Scientist: The starting design is an antibody Fv against a bacterial carrier domain-containing protein.

Target: MEQKIIGIILHEVSELNEQLDHKVAIENGENAGLYGLTGVLDSLGLVTLIVAVEQAIEDELGLAISLADERAMSQKNSPFRTIGTLADYIVKVSQEEA

Starting Fv: VH: QVQLQESGPGLVKPSETLSLTCTVSGGSISEGIYLWGWIRQPPGKGLEWIGSIIVRIRTAYNPSLKSRVTISVDTSKNQFSLKMNSMTAADTAVYYCARLVLVGRSGGGLGSHHDGAYWGQGTLVTVSS VL: QSALTQPPSVSGAPGQRVAISCTGSSADIEELDEVHWYQQLPRTAPKLLIYGNSNRPSGVPDRFSGSQSGTSASLVITGLQPEDEADYFCQSHLFFPIIKVFGTGTKVTVL

The predicted pose of the binder on its target:
């Protein structure tokens, strides 16, 4: 599950990078910074990525999930900080959807 | 150029529901990734964000108001609306609709998403018996 | 709800420099980013003055400048003029971009 989710995120980030001036370092895998202090995405970039990942998760795994919510109440512990933290969050949300 | 206009009642009785509509002209609310919001300002006080929508993508609300607020869209009329239940005197304020800034680079730089923030002129809503 | 704190008022004589701070006040905030500033003249809607920490929209005089460092942002007005007497609000998102927070507001008085 988690490895599939990481692969989905890497693919969507790779696609988004074609439109970015400052690219996400996908070669760092799950340690790649997305958003916040060490991330490269601005607000439009993050929203665009989240929508694409939600759609890809639905298409590939059959799960209808929503990743933007009020549970992300700490910048230090933000699920959007890295590819890895986003993948962990998707796993958590997918288990709660049941 | 995008223009916004609030419409709705200026007087609401306590416990009733406020319903406001924002009519957008000079641009489509359903195209692109834009942030459409409702903001209020009690007389002599600061600005309070009520909620925002990116049409067909995401809606978010101020946590302190979330239990009684709904934002909806009518794309055929190019409008978005605010409903706020259980109004009290503390809800008396000028209510604004706006297209808020969403910082981004579309197509390799700061694009049209950052050419300004667009606000309606505001409508005073008084909650009084 | 003000995770963004501003001084209630600042003042200066014409021609002087004033600065308005906007400070993230929660332990959950590591950095402010994408800070916007609005000027609000009496009985009017807010007007965007600065976006993305330091960018001026077309038509905003260059005596207005913005900056950000750490958990704080600043709006600076140089060459203060009588028409600059207004309320000023910072705005940011703290945790996710669609969720917005306005600062507590600062009244600028021109002496």
């Amino acid at each position: 599950m988690e490895q599939k989710i990481i692969g989905i995120i890497l693919h969507e980030v790779s696609e988004l990078n074609e439109q970015l001036d400052h690219k996400v370092a996908i070669e760092n895998g799950e340690n790649a910074g997305l958003y916040g202090l060490t991330g490269v995405l601005d607000s439009l970039g993050l929203v665009t990525l989240i929508v694409a990942v939600e759609q890809a998760i639905e298409d590939e795994l059959g799960l209808a999930i929503s990743l933007a919510d009020e549970r992300a109440m700490s910048q230090k512990n933000s699920p959007f900080r890295t590819i890895g933290t986003l993948a962990d969050y998707i796993v958590k949300v997918s288990q709660e959807e049941a | 150029q995008v223009q916004l206009q609030e419409s709705g009642p200026g007087l609401v009785k306590p416990s009733e529901t406020l319903s406001l509509t924002c009519t957008v002209s000079g641009g489509s609310i359903s195209e692109g990734i834009y942030l459409w919001g409702w903001i209020r300002q009690p007389p002599g006080k600061g600005l309070e964000w009520i909620g925002s929508i990116i049409v067909r993508i995401r809606t978010a609300y101020n946590p302190s108001l979330k239990s009684r607020v709904t934002i909806s869209v009518d794309t055929s009329k190019n409008q978005f609306s605010l409903k706020m239940n259980s109004m009290t005197a503390a809800d008396t304020a000028v209510y604004y609709c706006a297209r808020l800034v969403l910082v981004g680079r579309s197509g390799g730089g700061l694009g049209s998403h950052h050419d300004g923030a667009y606000w309606g002129q505001g409508t005073l809503v008084t909650v009084s018996s | 709800q003000s995770a963004l704190t501003q001084p209630p008022s600042v003042s200066g004589a014409p021609g002087q420099r004033v600065a308005i701070s906007c400070t993230g006040s929660s332990a959950d905030i590591e950095e402010l980013d994408e800070v916007h500033w609005y000027q609000q003249l009496p009985r009017t809607a807010p007007k965007l003055l600065i976006y993305g920490n330091s960018n001026r929209p077309s038509g905003v005089p260059d005596r207005f400048s913005g900056s950000q460092s750490g958990t704080s942002a600043s709006l600076v007005i140089t060459g203060l003029q009588p028409e600059d007497e207004a309320d000023y609000f910072c705005q940011s998102h703290l945790f996710f971009p669609i969720i917005k927070v306005f600062g507590t507001g600062t009244k600028v008085t021109v002496l």

How does it sit?

Colleague: Its heavy chain (HC) covers target Ser43, Leu44, Val47 and Val51, while its light chain (LC) reaches Tyr35, Ser43, Leu46 and the stretch around Met73. Numbering is sequential along each chain, and residues without HC or LC are the target's. All structures and binding changes here are computed predictions, unconfirmed by measurement.

Scientist: Does LC L94T/P97L strengthen binding to the target?

Colleague: No, predicted binding gets much weaker. LC Pro97 rests against Tyr35, Ser43, Leu46 and Val47, whereas leucine keeps only Ser43 and Val47. LC position 94 also loses its backbone hydrogen bond to Gln75. Either loss could matter.

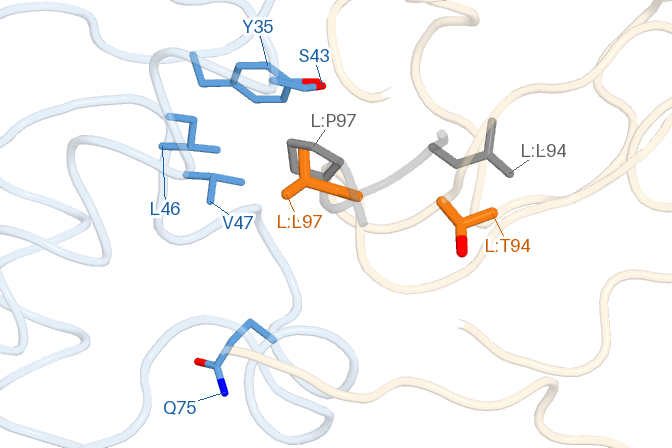
LC L94T/P97L beside target Tyr35, Ser43, Leu46, Val47 and Gln75, with old side chains gray, new ones orange and target residues blue. These views use one predicted model apiece and draw its polar contacts as dashes; only those that persist from model to model count as bonds in the text.

Scientist: Is HC S106N/G109T neutral as far as binding goes?

Colleague: No, it's predicted to be beneficial, making this the best design so far. HC Ser106 has no stable contact, but asparagine lies against Leu20 and His22 and hydrogen-bonds to the backbone of Asp21, His22 and Val40. Its amide, both donor and acceptor, plausibly suits these loops. HC Thr109 adds a backbone bond to Gln19, so credit may be shared. Both edits carry forward.

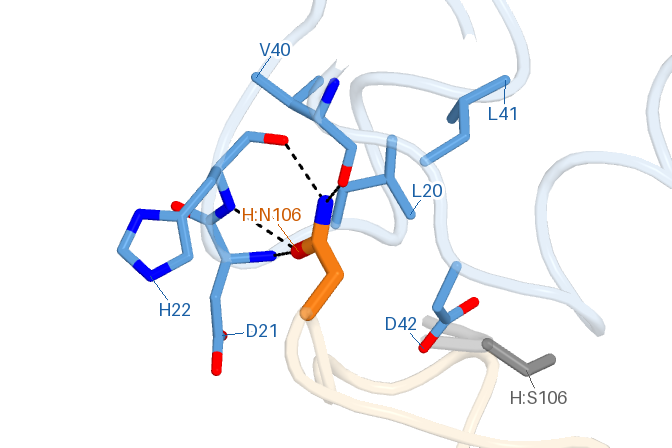
HC S106N near target Leu20, Asp21, His22, Val40 and Asp42, with the old binder overlaid on the new pose.

Scientist: Tighter or looser after HC L102F/N106T?

Colleague: Much looser, in the prediction. HC Thr106 loses the asparagine's whole network, perhaps because it is shorter and branched. HC Phe102 reaches Val47 but gives up the leucine's backbone bond to Leu44.

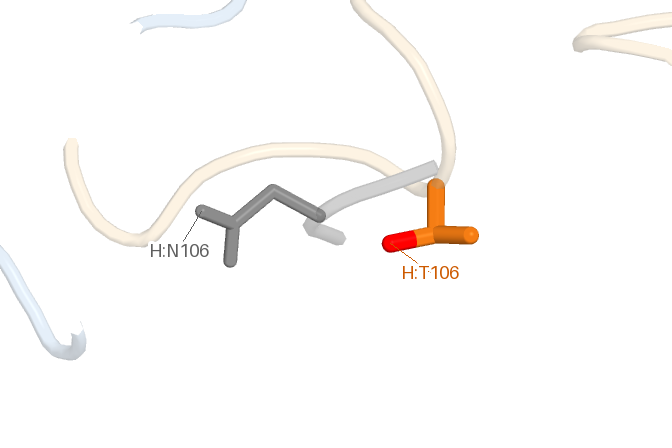
HC N106T, with the old binder overlaid on the new pose and no target residue near enough to draw.

Scientist: Does HC V103P/N106T weaken binding?

Colleague: Yes, it's predicted to. HC Val103 leans on Leu44, while proline makes backbone bonds with Ser43 and Leu44. But HC Thr106 only grazes Asp21, again suggesting that the asparagine is missed.

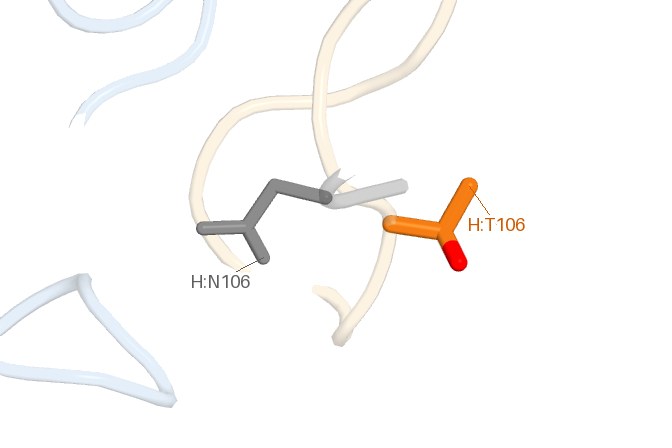
HC N106T, with the old binder superimposed on the new pose and no target residue within drawing range.

Scientist: Tell me whether HC G104E/G107N affects binding.

Colleague: It seems to: modelled binding weakens. Both new side chains meet Leu44, and the backbone bond from HC Gly104 to Asp42 disappears. Polar groups may be poor partners for leucine, or the loop may need glycine at HC position 104.

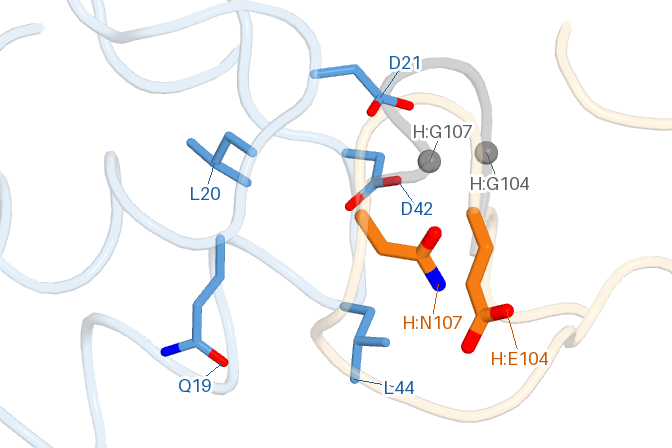
HC G104E/G107N near target Gln19, Leu20, Asp21, Asp42 and Leu44.

Scientist: Does HC G107L with LC I99F strengthen binding?

Colleague: Yes, predicted binding strengthens. HC Gly107 hardly reaches the target, whereas leucine nestles against Gln19, Leu20, Leu44 and Gly45. LC Ile99 has no lasting contact, whereas phenylalanine meets Ala68, Asp69, Glu70 and Met73. Both probably bury more nonpolar surface, and both join the best design so far.

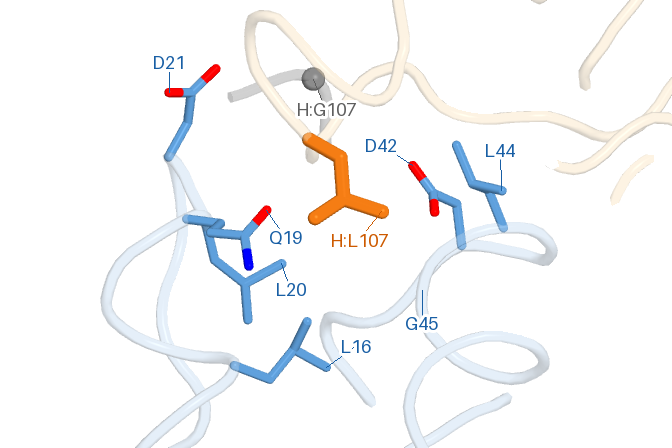
HC G107L among target Leu16, Gln19, Leu20, Leu44 and Gly45.

Scientist: Is LC F96Y/P97S a neutral change?

Colleague: No, it's computed to be detrimental. LC Tyr96 keeps Leu46, Ile50, Ala68 and Phe80 but loses Val47, and LC Ser97 keeps Ser43 but loses Leu46. Each brings a hydroxyl to a largely hydrophobic patch, where burying it may be costly.

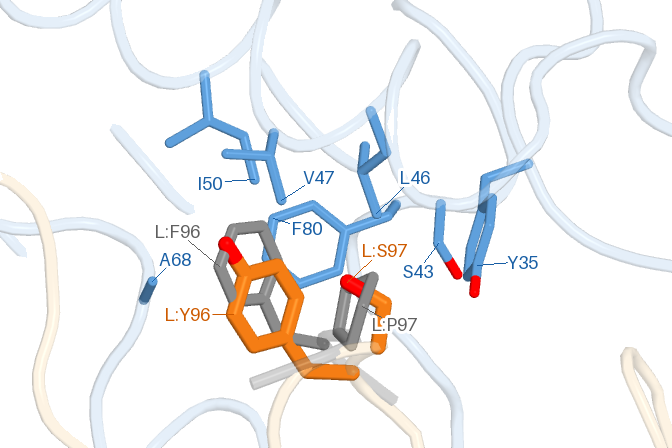
LC F96Y/P97S beside target Ser43, Leu46, Val47, Ile50, Ala68 and Phe80.

Scientist: Tighter or looser after HC L110F with LC P97S?

Colleague: Looser, by prediction. HC Phe110 settles against Leu44, which the leucine only brushes, but LC Ser97 again loses Leu46. The repeat casts suspicion on the serine without isolating it.

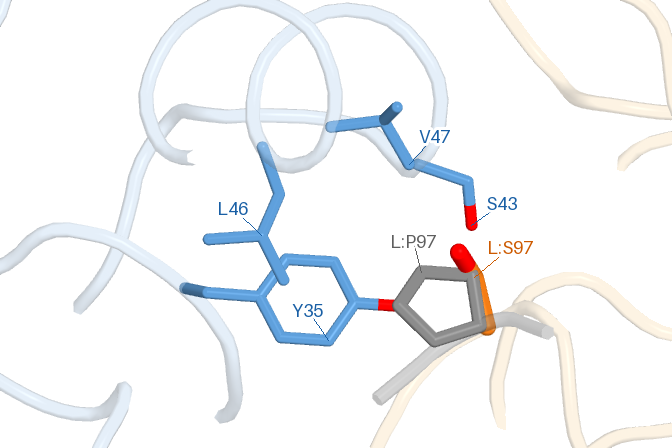
LC P97S near target Tyr35, Ser43, Leu46 and Val47.

Scientist: Does HC L110R with LC P97H weaken binding?

Colleague: Yes, in the model it does. HC Arg110 gains a hydrogen bond to Gln19, while LC His97 trades Leu46 for Val47. The salt bridge from LC Glu31 to Arg81 also goes, so the bulkier histidine may shift how the LC sits.

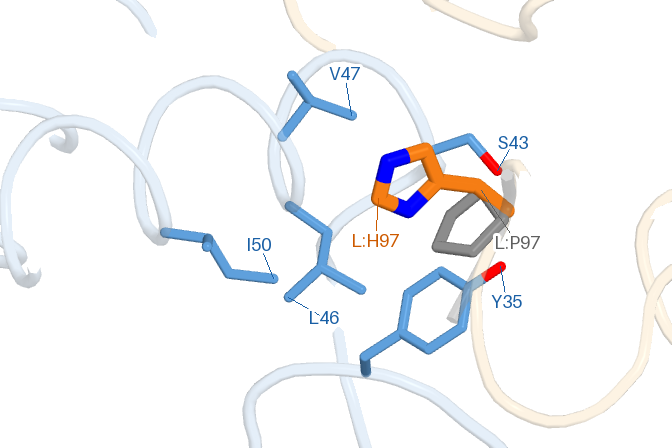
LC P97H near target Tyr35, Ser43, Leu46, Val47 and Ile50.

Scientist: Tell me whether HC L110A with LC F95N affects binding.

Colleague: It seems to: predicted binding improves. LC Phe95 spreads over residues between Ala72 and Phe80. Asparagine covers less, but hydrogen-bonds to the backbone of Ala72, Met73 and Gln75, which may suit this stretch better. HC Ala110, like the leucine, only skims Leu44, though it could still contribute. Both edits enter the best design so far.

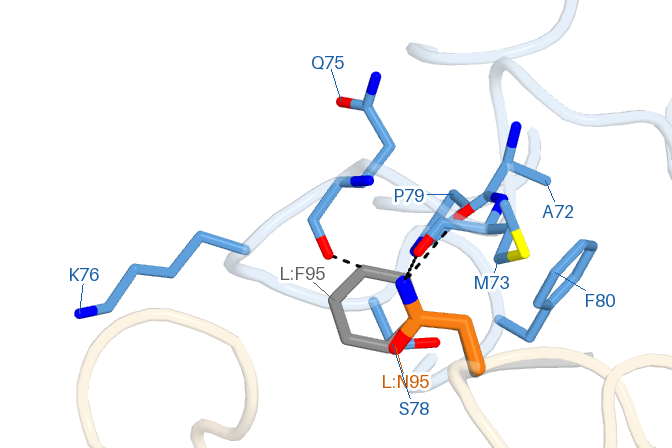
LC F95N beside target Ala72, Met73, Gln75, Ser78 and Phe80.

Scientist: Does HC I33F/A60L strengthen binding?

Colleague: No, it's expected to get weaker. HC Phe33 extends the isoleucine's reach from Leu44 to Val47 and Val51, and HC Leu60 newly grazes Ala68 and Asp69. HC Ile54 loses Val47, but the contacts don't clearly explain the decline.

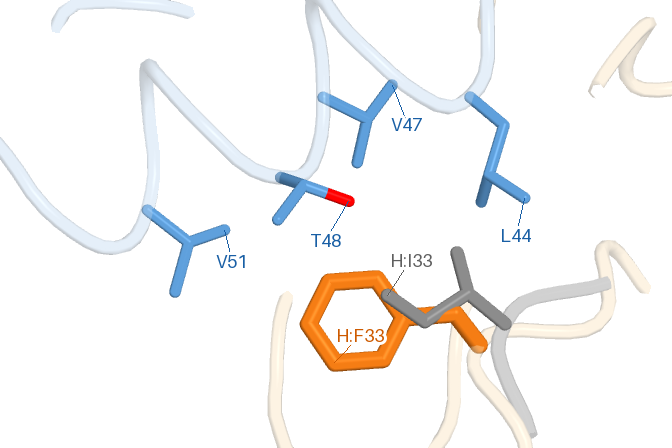
HC I33F beside target Leu44, Val47, Thr48 and Val51.

Scientist: Is HC R105K/H114Y neutral for binding?

Colleague: Yes, about neutral in the prediction, and neither edit is kept. HC position 105 bonds to Asp42 through its own backbone, which lysine preserves. At HC position 114, one ring replaces another against Leu44.

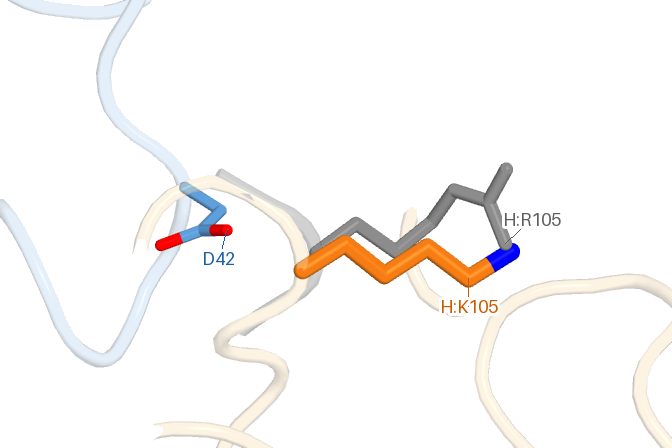
HC R105K beside target Asp42.

Scientist: Tighter or looser after LC D33H/F96V?

Colleague: Neither, really, as modelled, so the best design so far stands. LC Val96 gives up Leu46, Val47, Ile50 and Phe80, keeps Ala68, and picks up Ala72 and Met73. LC His33 rests on Tyr35 and Gly36, where aspartate makes little contact. Gains and losses may cancel.

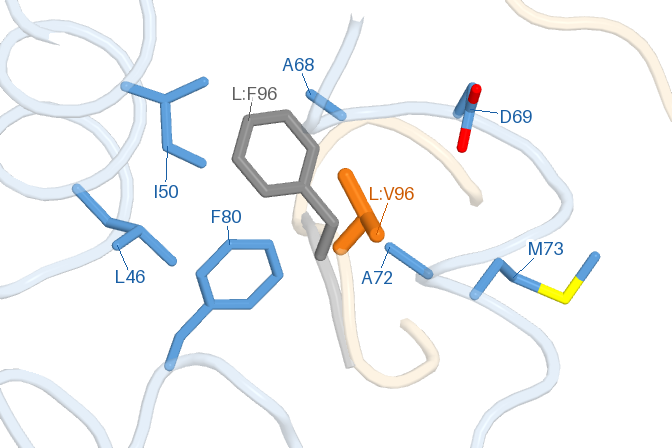
LC F96V among target Leu46, Ile50, Ala68, Ala72, Met73 and Phe80.

Scientist: Does HC H114S with LC F99I weaken binding?

Colleague: Yes, that's the prediction. HC Ser114 scarcely reaches the histidine's partner, Leu44, and LC Ile99 keeps Met73 but loses Ala68 and Asp69. Removing either ring probably leaves some surface uncovered.

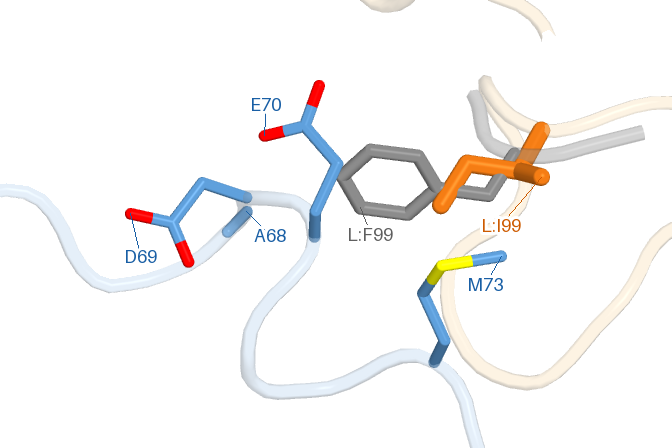
LC F99I near target Ala68, Asp69, Glu70 and Met73.

Scientist: Tell me whether HC N106S with LC P97L affects binding.

Colleague: It seems to: predicted binding weakens sharply. HC Ser106 bonds to Asp21 and Asp42 but lacks the asparagine's hold on Leu20, His22 and Val40. LC Leu97 touches Ser43 just as proline does, so any cost there may lie in loop shape.

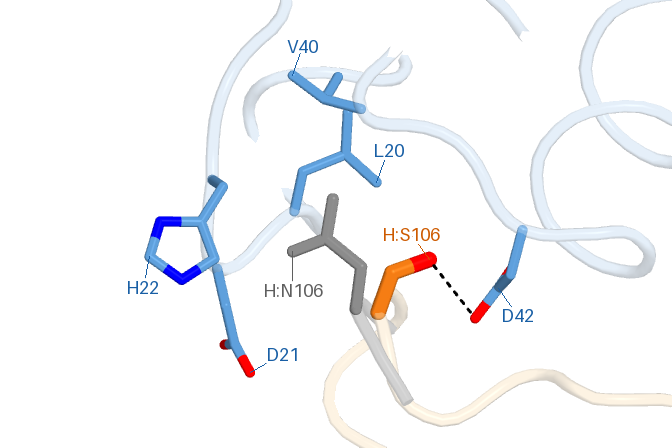
HC N106S near target Leu20, Asp21, His22, Val40 and Asp42.

Scientist: Which design is best overall?

Colleague: The one carrying HC S106N/G107L/G109T/L110A and LC F95N/I99F. It is predicted to bind far better than the start, with a confidently modelled interface.

Its sequence: VH: QVQLQESGPGLVKPSETLSLTCTVSGGSISEGIYLWGWIRQPPGKGLEWIGSIIVRIRTAYNPSLKSRVTISVDTSKNQFSLKMNSMTAADTAVYYCARLVLVGRNLGTAGSHHDGAYWGQGTLVTVSS VL: QSALTQPPSVSGAPGQRVAISCTGSSADIEELDEVHWYQQLPRTAPKLLIYGNSNRPSGVPDRFSGSQSGTSASLVITGLQPEDEADYFCQSHLNFPIFKVFGTGTKVTVL

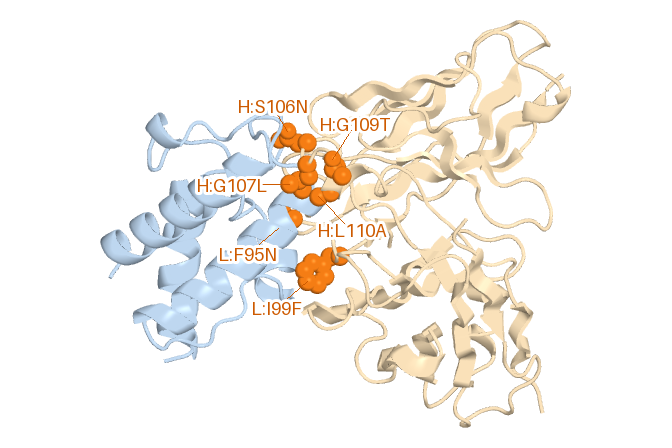
The whole final complex, with the target pale blue, the binder pale orange and side chains that differ from the start as orange spheres.

Scientist: What does this target want from a binder?

Colleague: The predictions favor nonpolar cover for the helix around Leu44 and hydrogen bonds to the backbone on either side. HC Leu102, HC Val103 and LC Glu34 hold Ser43 and Leu44 between them, while HC Arg58 and HC Lys66 form salt bridges with Glu54 and Glu70.

Because the edits come in pairs, individual preferences are inferences. The favored side chains are asparagines at HC 106 and LC 95 to bond with target backbone, leucine at HC 107 against Leu20 and Leu44, and phenylalanine at LC 99 against Ala68 and Met73. HC 105 appears to tolerate lysine, and HC 114 another ring.

The predictions argue most against replacing HC Asn106 with serine or threonine, or replacing LC Pro97: every design with leucine, serine or histidine in place of that proline fares worse.